The starting design is a 77-residue minibinder that rests two helices against gluconokinase from Hyphomicrobiales.

Target sequence: MAARNETIHDGFLVVMGTAGTGKSEIGRRLAASLRCDFVEADEFHTAESVEQMRRGISLTDAQRQPWLQAVCDRALSLPTRPAVIACSALKRSYRDLMRARLGAVRFLFLDGPTELIAARLQARRGHFASVALLESQLHTLERPASEEDAIVLDIAHSPEDVVTAALAAICAPKAPS

Starting binder: MVLTAEQLELIREFFNEFIKEDVYREERGDEDINLLGFSNEEYELFFTLYIKVFFGKDERYEEAALAFAERWKAAKQ

The two are predicted to dock like this:
């Protein structure tokens, strides 16, 4: 007998956070463990938006809205449930848009000290622009409120441990509303 | 030592110049472009100091970061 929440078995898992937190890696590993479809939100940016971010400039709300709609539409088209989406989803309004479009969805917030995130970007083939993008994203970030019932994951742990914690939290019963 | 808001902003202005030069190097495919007059070692040191100051919020690195920005400011006259 499964101890899982029936809604999450039929819905979506969004791995969220700023640049440098490992959304894509954690999302891909999680989808592999759950044997389900994976959507990379960054694949749905326009070429203009990609170039803008490459220069260290964060996207506007107007740029993000059609992008988020496209990501959700792709996820809805896929046959498996759950399906995992890697998407920054930095503002509550973005998460609300995704909830309205996707229905049953749970956010997994990749969290950690900002210096750790910045150092990880510095160590990659990232340029100064990627750290500037992080700085802008941190100003944009609205951490999930308690009523959003997000799973908070500590990125100071290894990717394996982060995925293990995610799986444990997904399978745990939700607290009553 | 604690820097003033104006001094911290000067460090941010210099970081923006690093970003512009880095983008230009990538566009040209030429890592040897050096419009700002800092060595690659100096660029990497400043980048580390910037992270310590603005993401680590570590006052111990503020004077060193400011020295880079002040050198840049003096040279652009």
């Amino acid at each position: 007998m499964a101890a899982r929440n029936e809604t999450i078995h039929d819905g979506f898992l969004v791995v969220m956070g700023t640049a440098g937190t490992g959304k894509s890696e954690i999302g891909r590993r999680l989808a592999a463990s759950l044997r389900c479809d994976f959507v990379e939100a960054d694949e749905f940016h326009t070429a203009e938006s990609v170039e803008q971010m490459r220069r260290g400039i964060s996207l506007t709300d107007a740029q993000r809205q059609p992008w988020l709609q496209a990501v959700c539409d792709r996820a809805l088209s896929l046959p498996t449930r759950p399906a995992v989406i890697a998407c920054s989803a930095l503002k509550r309004s973005y998460r609300d848009l995704m909830r309205a479009r996707l229905g049953a969805v749970r956010f997994l917030f990749l969290d950690g000290p900002t210096e750790l995130i910045a150092a990880r970007l510095q160590a990659r083939r990232g340029h100064f622009a990627s750290v500037a993008l992080l700085e802008s994203q941190l100003h944009t970030l609205e951490r999930p409120a308690s009523e959003e019932d997000a799973i908070v994951l500590d990125i100071a742990h290894s990717p394996e441990d982060v995925v293990t914690a995610a799986l444990a939290a997904i399978c745990a019963p939700k607290a009553p509303s | 030592m604690v820097l003033t808001a104006e001094q911290l902003e000067l460090i941010r202005e210099f970081f923006n110049e690093f970003i512009k030069e880095d983008v230009y190097r990538e566009e040209r495919g030429d890592e040897d472009i050096n419009l700002l007059g800092f060595s690659n070692e100096e660029y990497e040191l400043f980048f580390t100091l910037y992270i310590k100051v603005f993401f680590g919020k570590d006052e111990r690195y503020e004077e060193a970061a400011l020295a880079f920005a002040e050198r840049w400011k003096a040279a652009k006259q």

All structures and outcomes here are computed predictions, and none comes from an experiment.

On the binder's first helix, F15, F18 and I19 gather around target F128, while R12, E26 and E27 form salt bridges with target E135, R54 and R55, respectively. The second helix lays F47, I51 and F55 along a surface that includes target A118, Q122 and V131. Each mutant below alters one binder residue and is compared with the baseline, the best design so far.

## Mutant 1: I51L

I51, on the second helix, nestles against target A118, Q122 and V131. The I51L mutant is predicted to associate less readily than the baseline and is set aside. It cannot be placed reliably on the target, so its contacts are unknown. Since leucine and isoleucine are the same size, the position of the branch may matter.

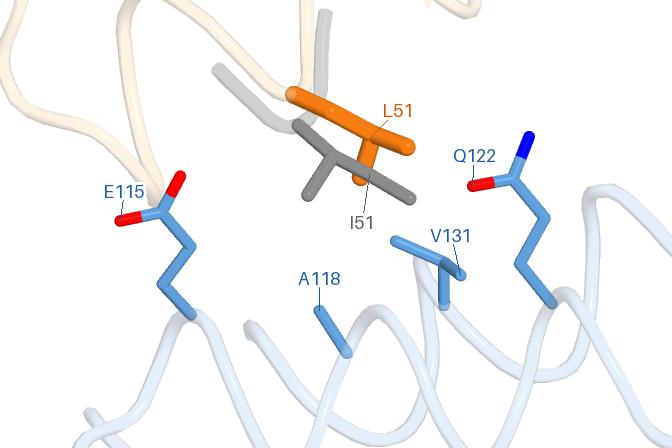
I51L, with the old side chain in gray, the new one in orange, and target E115, A118, Q122 and V131 in blue. These views use one predicted model apiece and draw its polar contacts as dashes; the text counts only contacts that most of the models share.

## Mutant 2: F47L

One turn away, F47 touches target Q122, F128 and V131. In the prediction, F47L seems to help binding, and it becomes the baseline. Leucine keeps those partners and adds target H127, which also gains a hydrogen bond from binder E44, although binder D22 eases away from target F128. The smaller hydrophobic side chain may let this target loop settle closer.

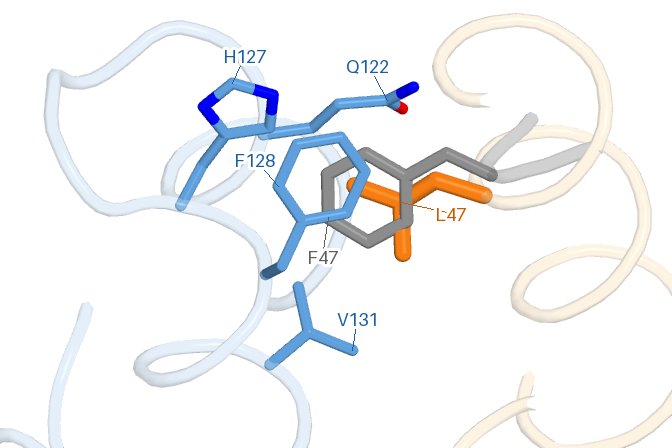
F47L beside target Q122, H127, F128 and V131.

## Mutant 3: D22F

D22, on the first helix, now only grazes target F128. The expected effect of D22F is to leave binding about as it is, so aspartate stays. The new ring does lean on F128, but binder F15 and I19 lose contact with target V131 and A129, respectively, and binder E27 loses a salt bridge to target R54. Gains and losses may cancel.

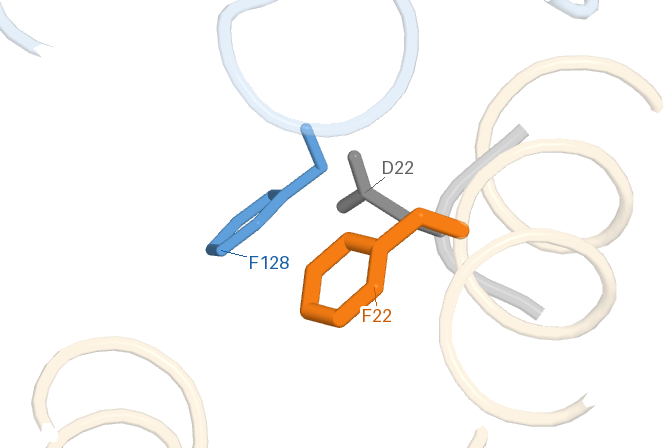
D22F next to target F128.

## Mutant 4: L47N

L47 sits among target Q122, H127, F128 and V131. With L47N, the modelled binder associates less readily than the baseline, and leucine is kept. Asparagine holds on to F128 alone, probably because a polar amide is a poor substitute for leucine's hydrocarbon surface in this partly greasy site.

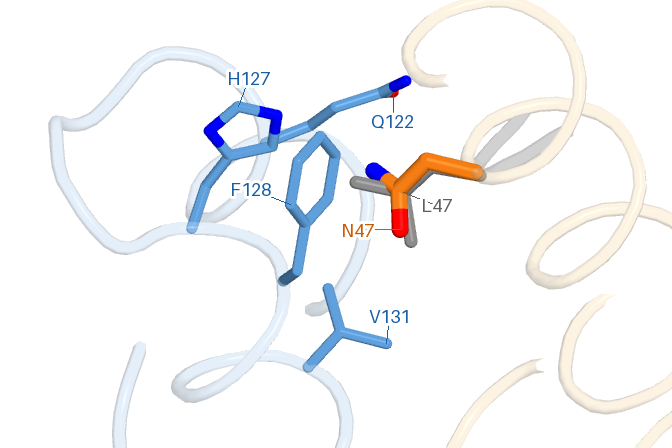
L47N with target Q122, H127, F128 and V131.

## Mutant 5: L47G

L47G removes the side chain that reaches target Q122, H127, F128 and V131. This seems to hurt predicted binding badly, and the mutation is dropped. No dependable bound structure emerges. Glycine plausibly leaves a gap at the interface and loosens the helix too.

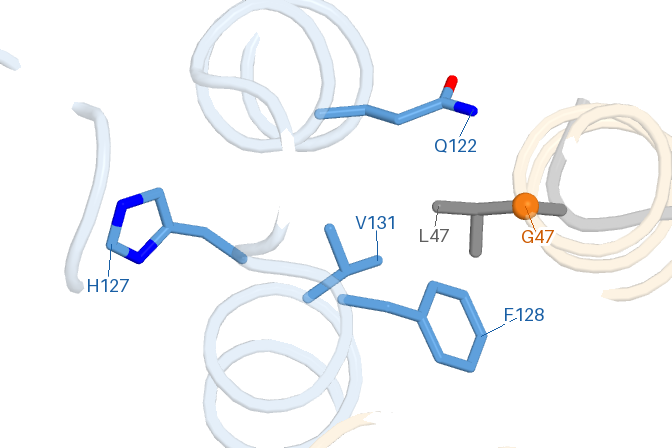
L47G amid target Q122, H127, F128 and V131.

## Mutant 6: E44A

E44, on the second helix, lies against target H127 and hydrogen-bonds to it. What E44A does to computed binding is weaken it, so glutamate remains. Alanine merely brushes target Q122, and is presumably too short and nonpolar to replace the link to H127.

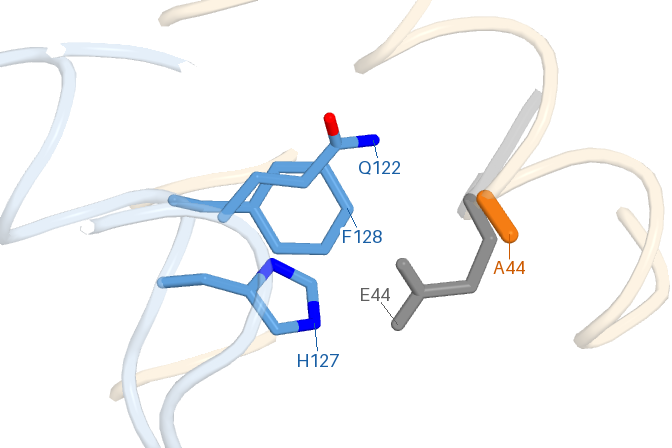
E44A near target Q122, H127 and F128.

## Mutant 7: F55I

F55 spreads across target T114, E115, A118, V131, L134, E135 and L138, with a backbone hydrogen bond to T114. The F55I mutant is expected to associate less readily than the baseline and is not kept. Isoleucine touches only T114 and E135 and lacks the hydrogen bond, suggesting that it takes a broad ring to span these target helices.

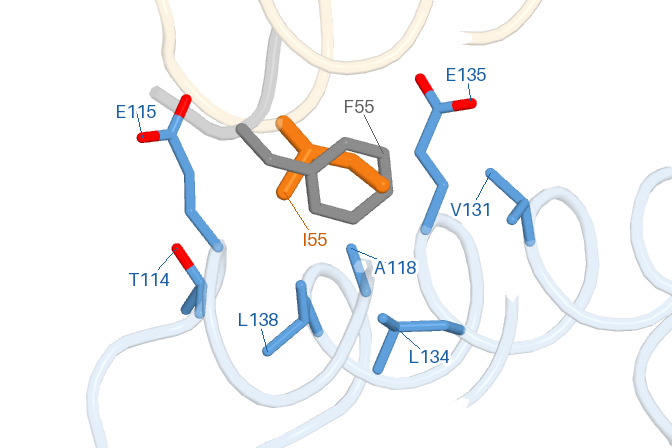
F55I against target T114, E115, A118, V131, L134, E135 and L138.

## Mutant 8: V23K

V23, on the first helix, rests against target R55. V23K seems to matter little for predicted binding, and the baseline stands. Lysine brings a positive charge near target R54, and binder E27 loses its salt bridge to target R55. Both changes look unfavorable, so the contacts do not explain the tolerance.

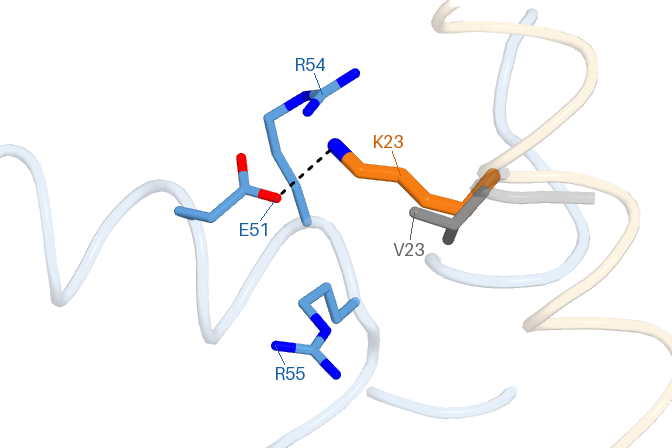
V23K alongside target E51, R54 and R55.

## Mutant 9: D22P

D22P puts proline into the first helix, where aspartate lightly touches target F128. Its modelled effect is to weaken binding greatly, and it is discarded. The mutant has no trustworthy placement on the target. Proline lacks the backbone hydrogen that helices use for bonding, so it may distort this stretch.

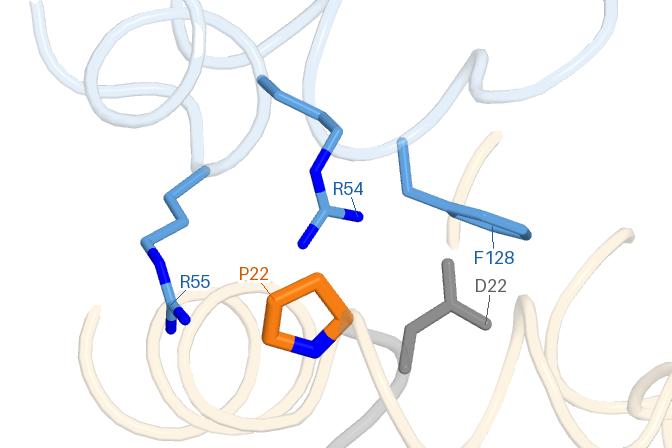
D22P laid onto the baseline's pose, with target R54, R55 and F128.

## Mutant 10: Y43R

Y43, on the second helix, contacts target F128. The Y43R mutant is predicted to associate far more readily than the baseline and takes its place, carrying F47L along. Arginine still lies against F128, while binder E27 loses its salt bridge to target R54 and binder Y50 loses its packing against target E135. These contacts do not account for the gain, though attraction between arginine's positive charge and the aromatic ring is one possibility.

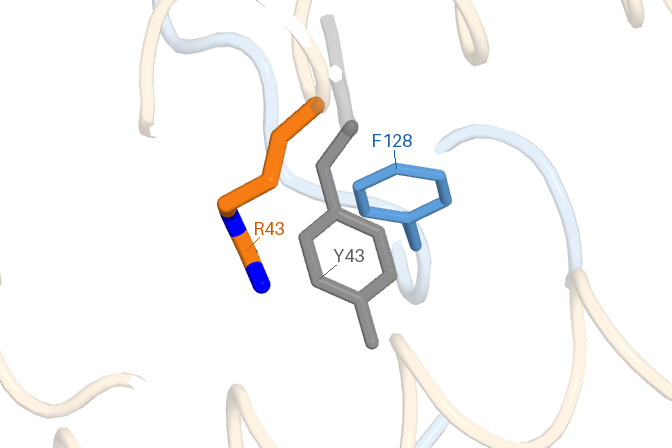
Y43R beside target F128.

## Mutant 11: F46R

Nearby, binder F46 also presses against target F128. By the computation, F46R seems to hurt binding severely, so phenylalanine stays. Arginine here scarcely reaches F128. This position probably needs hydrophobic bulk, and placing a charge in it may be costly.

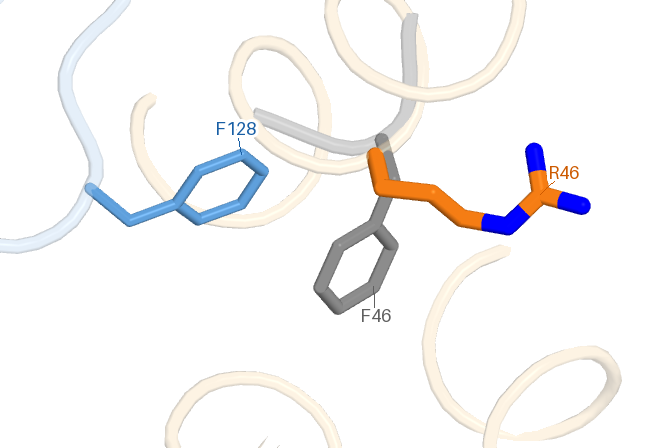
F46R with target F128.

## Mutant 12: R43A

R43A trims the arginine lying against target F128 to a methyl group. What this does to predicted binding is weaken it sharply, and arginine is retained. Alanine still touches F128, as tyrosine did, which suggests that arginine's charge or reach supplies something beyond simple contact.

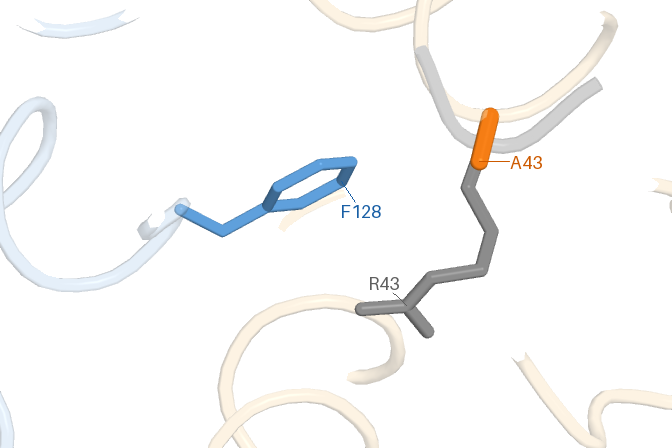
R43A next to target F128.

## Mutant 13: D22N

In the current baseline, D22 hydrogen-bonds to the backbone of target F128. The D22N mutant is computed to associate far less readily and is set aside. Asparagine touches F128 without that bond, and binder E44 loses a backbone hydrogen bond to target Q122. Aspartate's bond may be what counts: it was absent from the earlier baseline, where D22F made little difference.

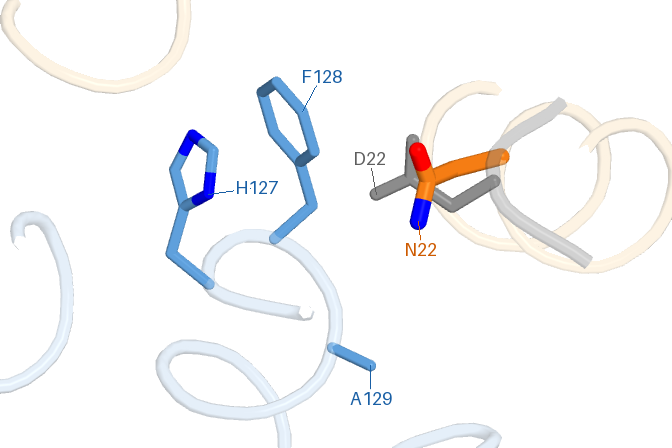
D22N near target H127, F128 and A129.

## Mutant 14: Y50M

Y50, on the second helix, forms a hydrogen bond with target E135. Y50M seems to hurt modelled binding a great deal, so tyrosine remains. Methionine makes no lasting contact with the target, likely because it has no hydroxyl to offer the glutamate.

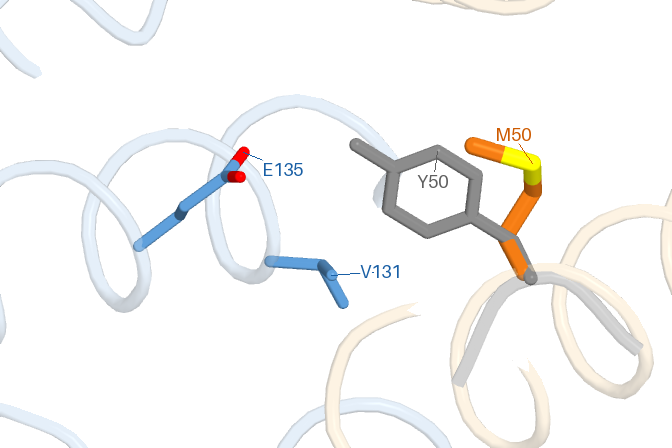
Y50M with target V131 and E135.

## Mutant 15: R43V

R43V replaces the arginine beside target F128 with a short, branched hydrophobic residue. The expected effect is to weaken binding greatly, and the baseline holds. Valine keeps contact with F128, and binder E27 regains its salt bridge to target R54, as it does with alanine. Neither appears to make up for losing a long, positive side chain.

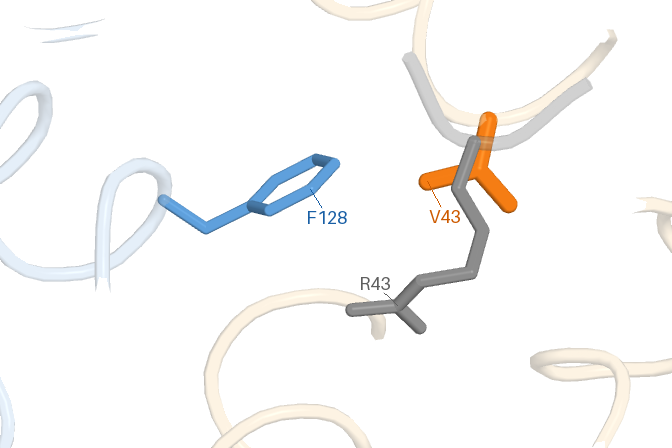
R43V alongside target F128.

## Mutant 16: I19P

I19, on the first helix, touches target F128 and A129. The I19P mutant is predicted to associate about as readily as the baseline and is not carried forward. Proline keeps both contacts, which may explain the tolerance. Elsewhere, binder E44 and Y50 gain packing against target H127 and E135, respectively, while binder E27 loses its salt bridge to target R55.

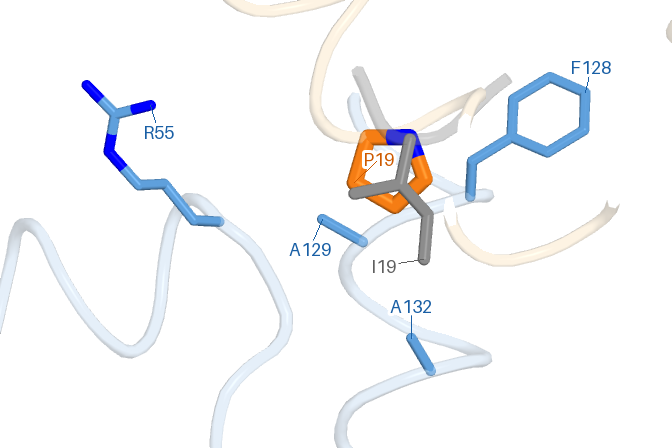
I19P among target R55, F128, A129 and A132.

## What this target wants

The best design overall is mutant 10, which combines F47L and Y43R. It has a confidently modelled interface and is predicted to bind far better than the start.

Final binder: MVLTAEQLELIREFFNEFIKEDVYREERGDEDINLLGFSNEERELFLTLYIKVFFGKDERYEEAALAFAERWKAAKQ

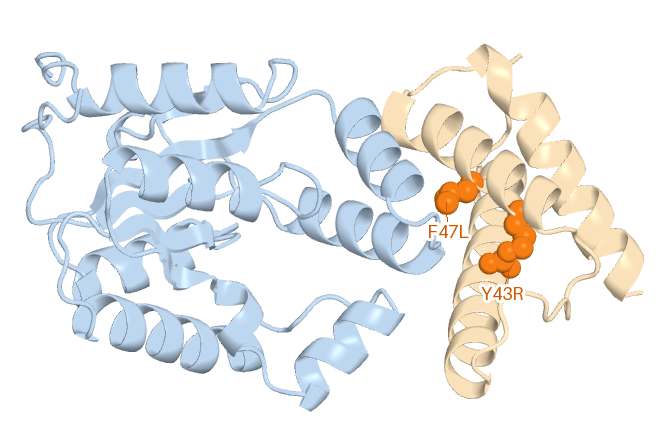
The whole final complex, with the target in pale blue, the binder in pale orange, and the side chains from F47L and Y43R as orange spheres.

The predictions favor a binder that surrounds target F128 with hydrophobic side chains, here F15, F18, I19, F46 and L47, and adds arginine at position 43. Leucine suits position 47 better than phenylalanine, asparagine or glycine. Along the target helices, the preferences are isoleucine at binder position 51 and a broad aromatic ring at 55.

Around that core, the predictions favor hydrogen bonds from binder D22 to the backbone of target F128, from binder E44 to target Q122 or H127, and from binder Y50 to target E135. Salt bridges from binder E27 appear more dispensable, and binder positions 19 and 23 each tolerate the substitution tried.

The changes to avoid, on these predictions, are removing those hydrogen-bonding groups, shortening R43, putting arginine at 46 and putting proline at 22.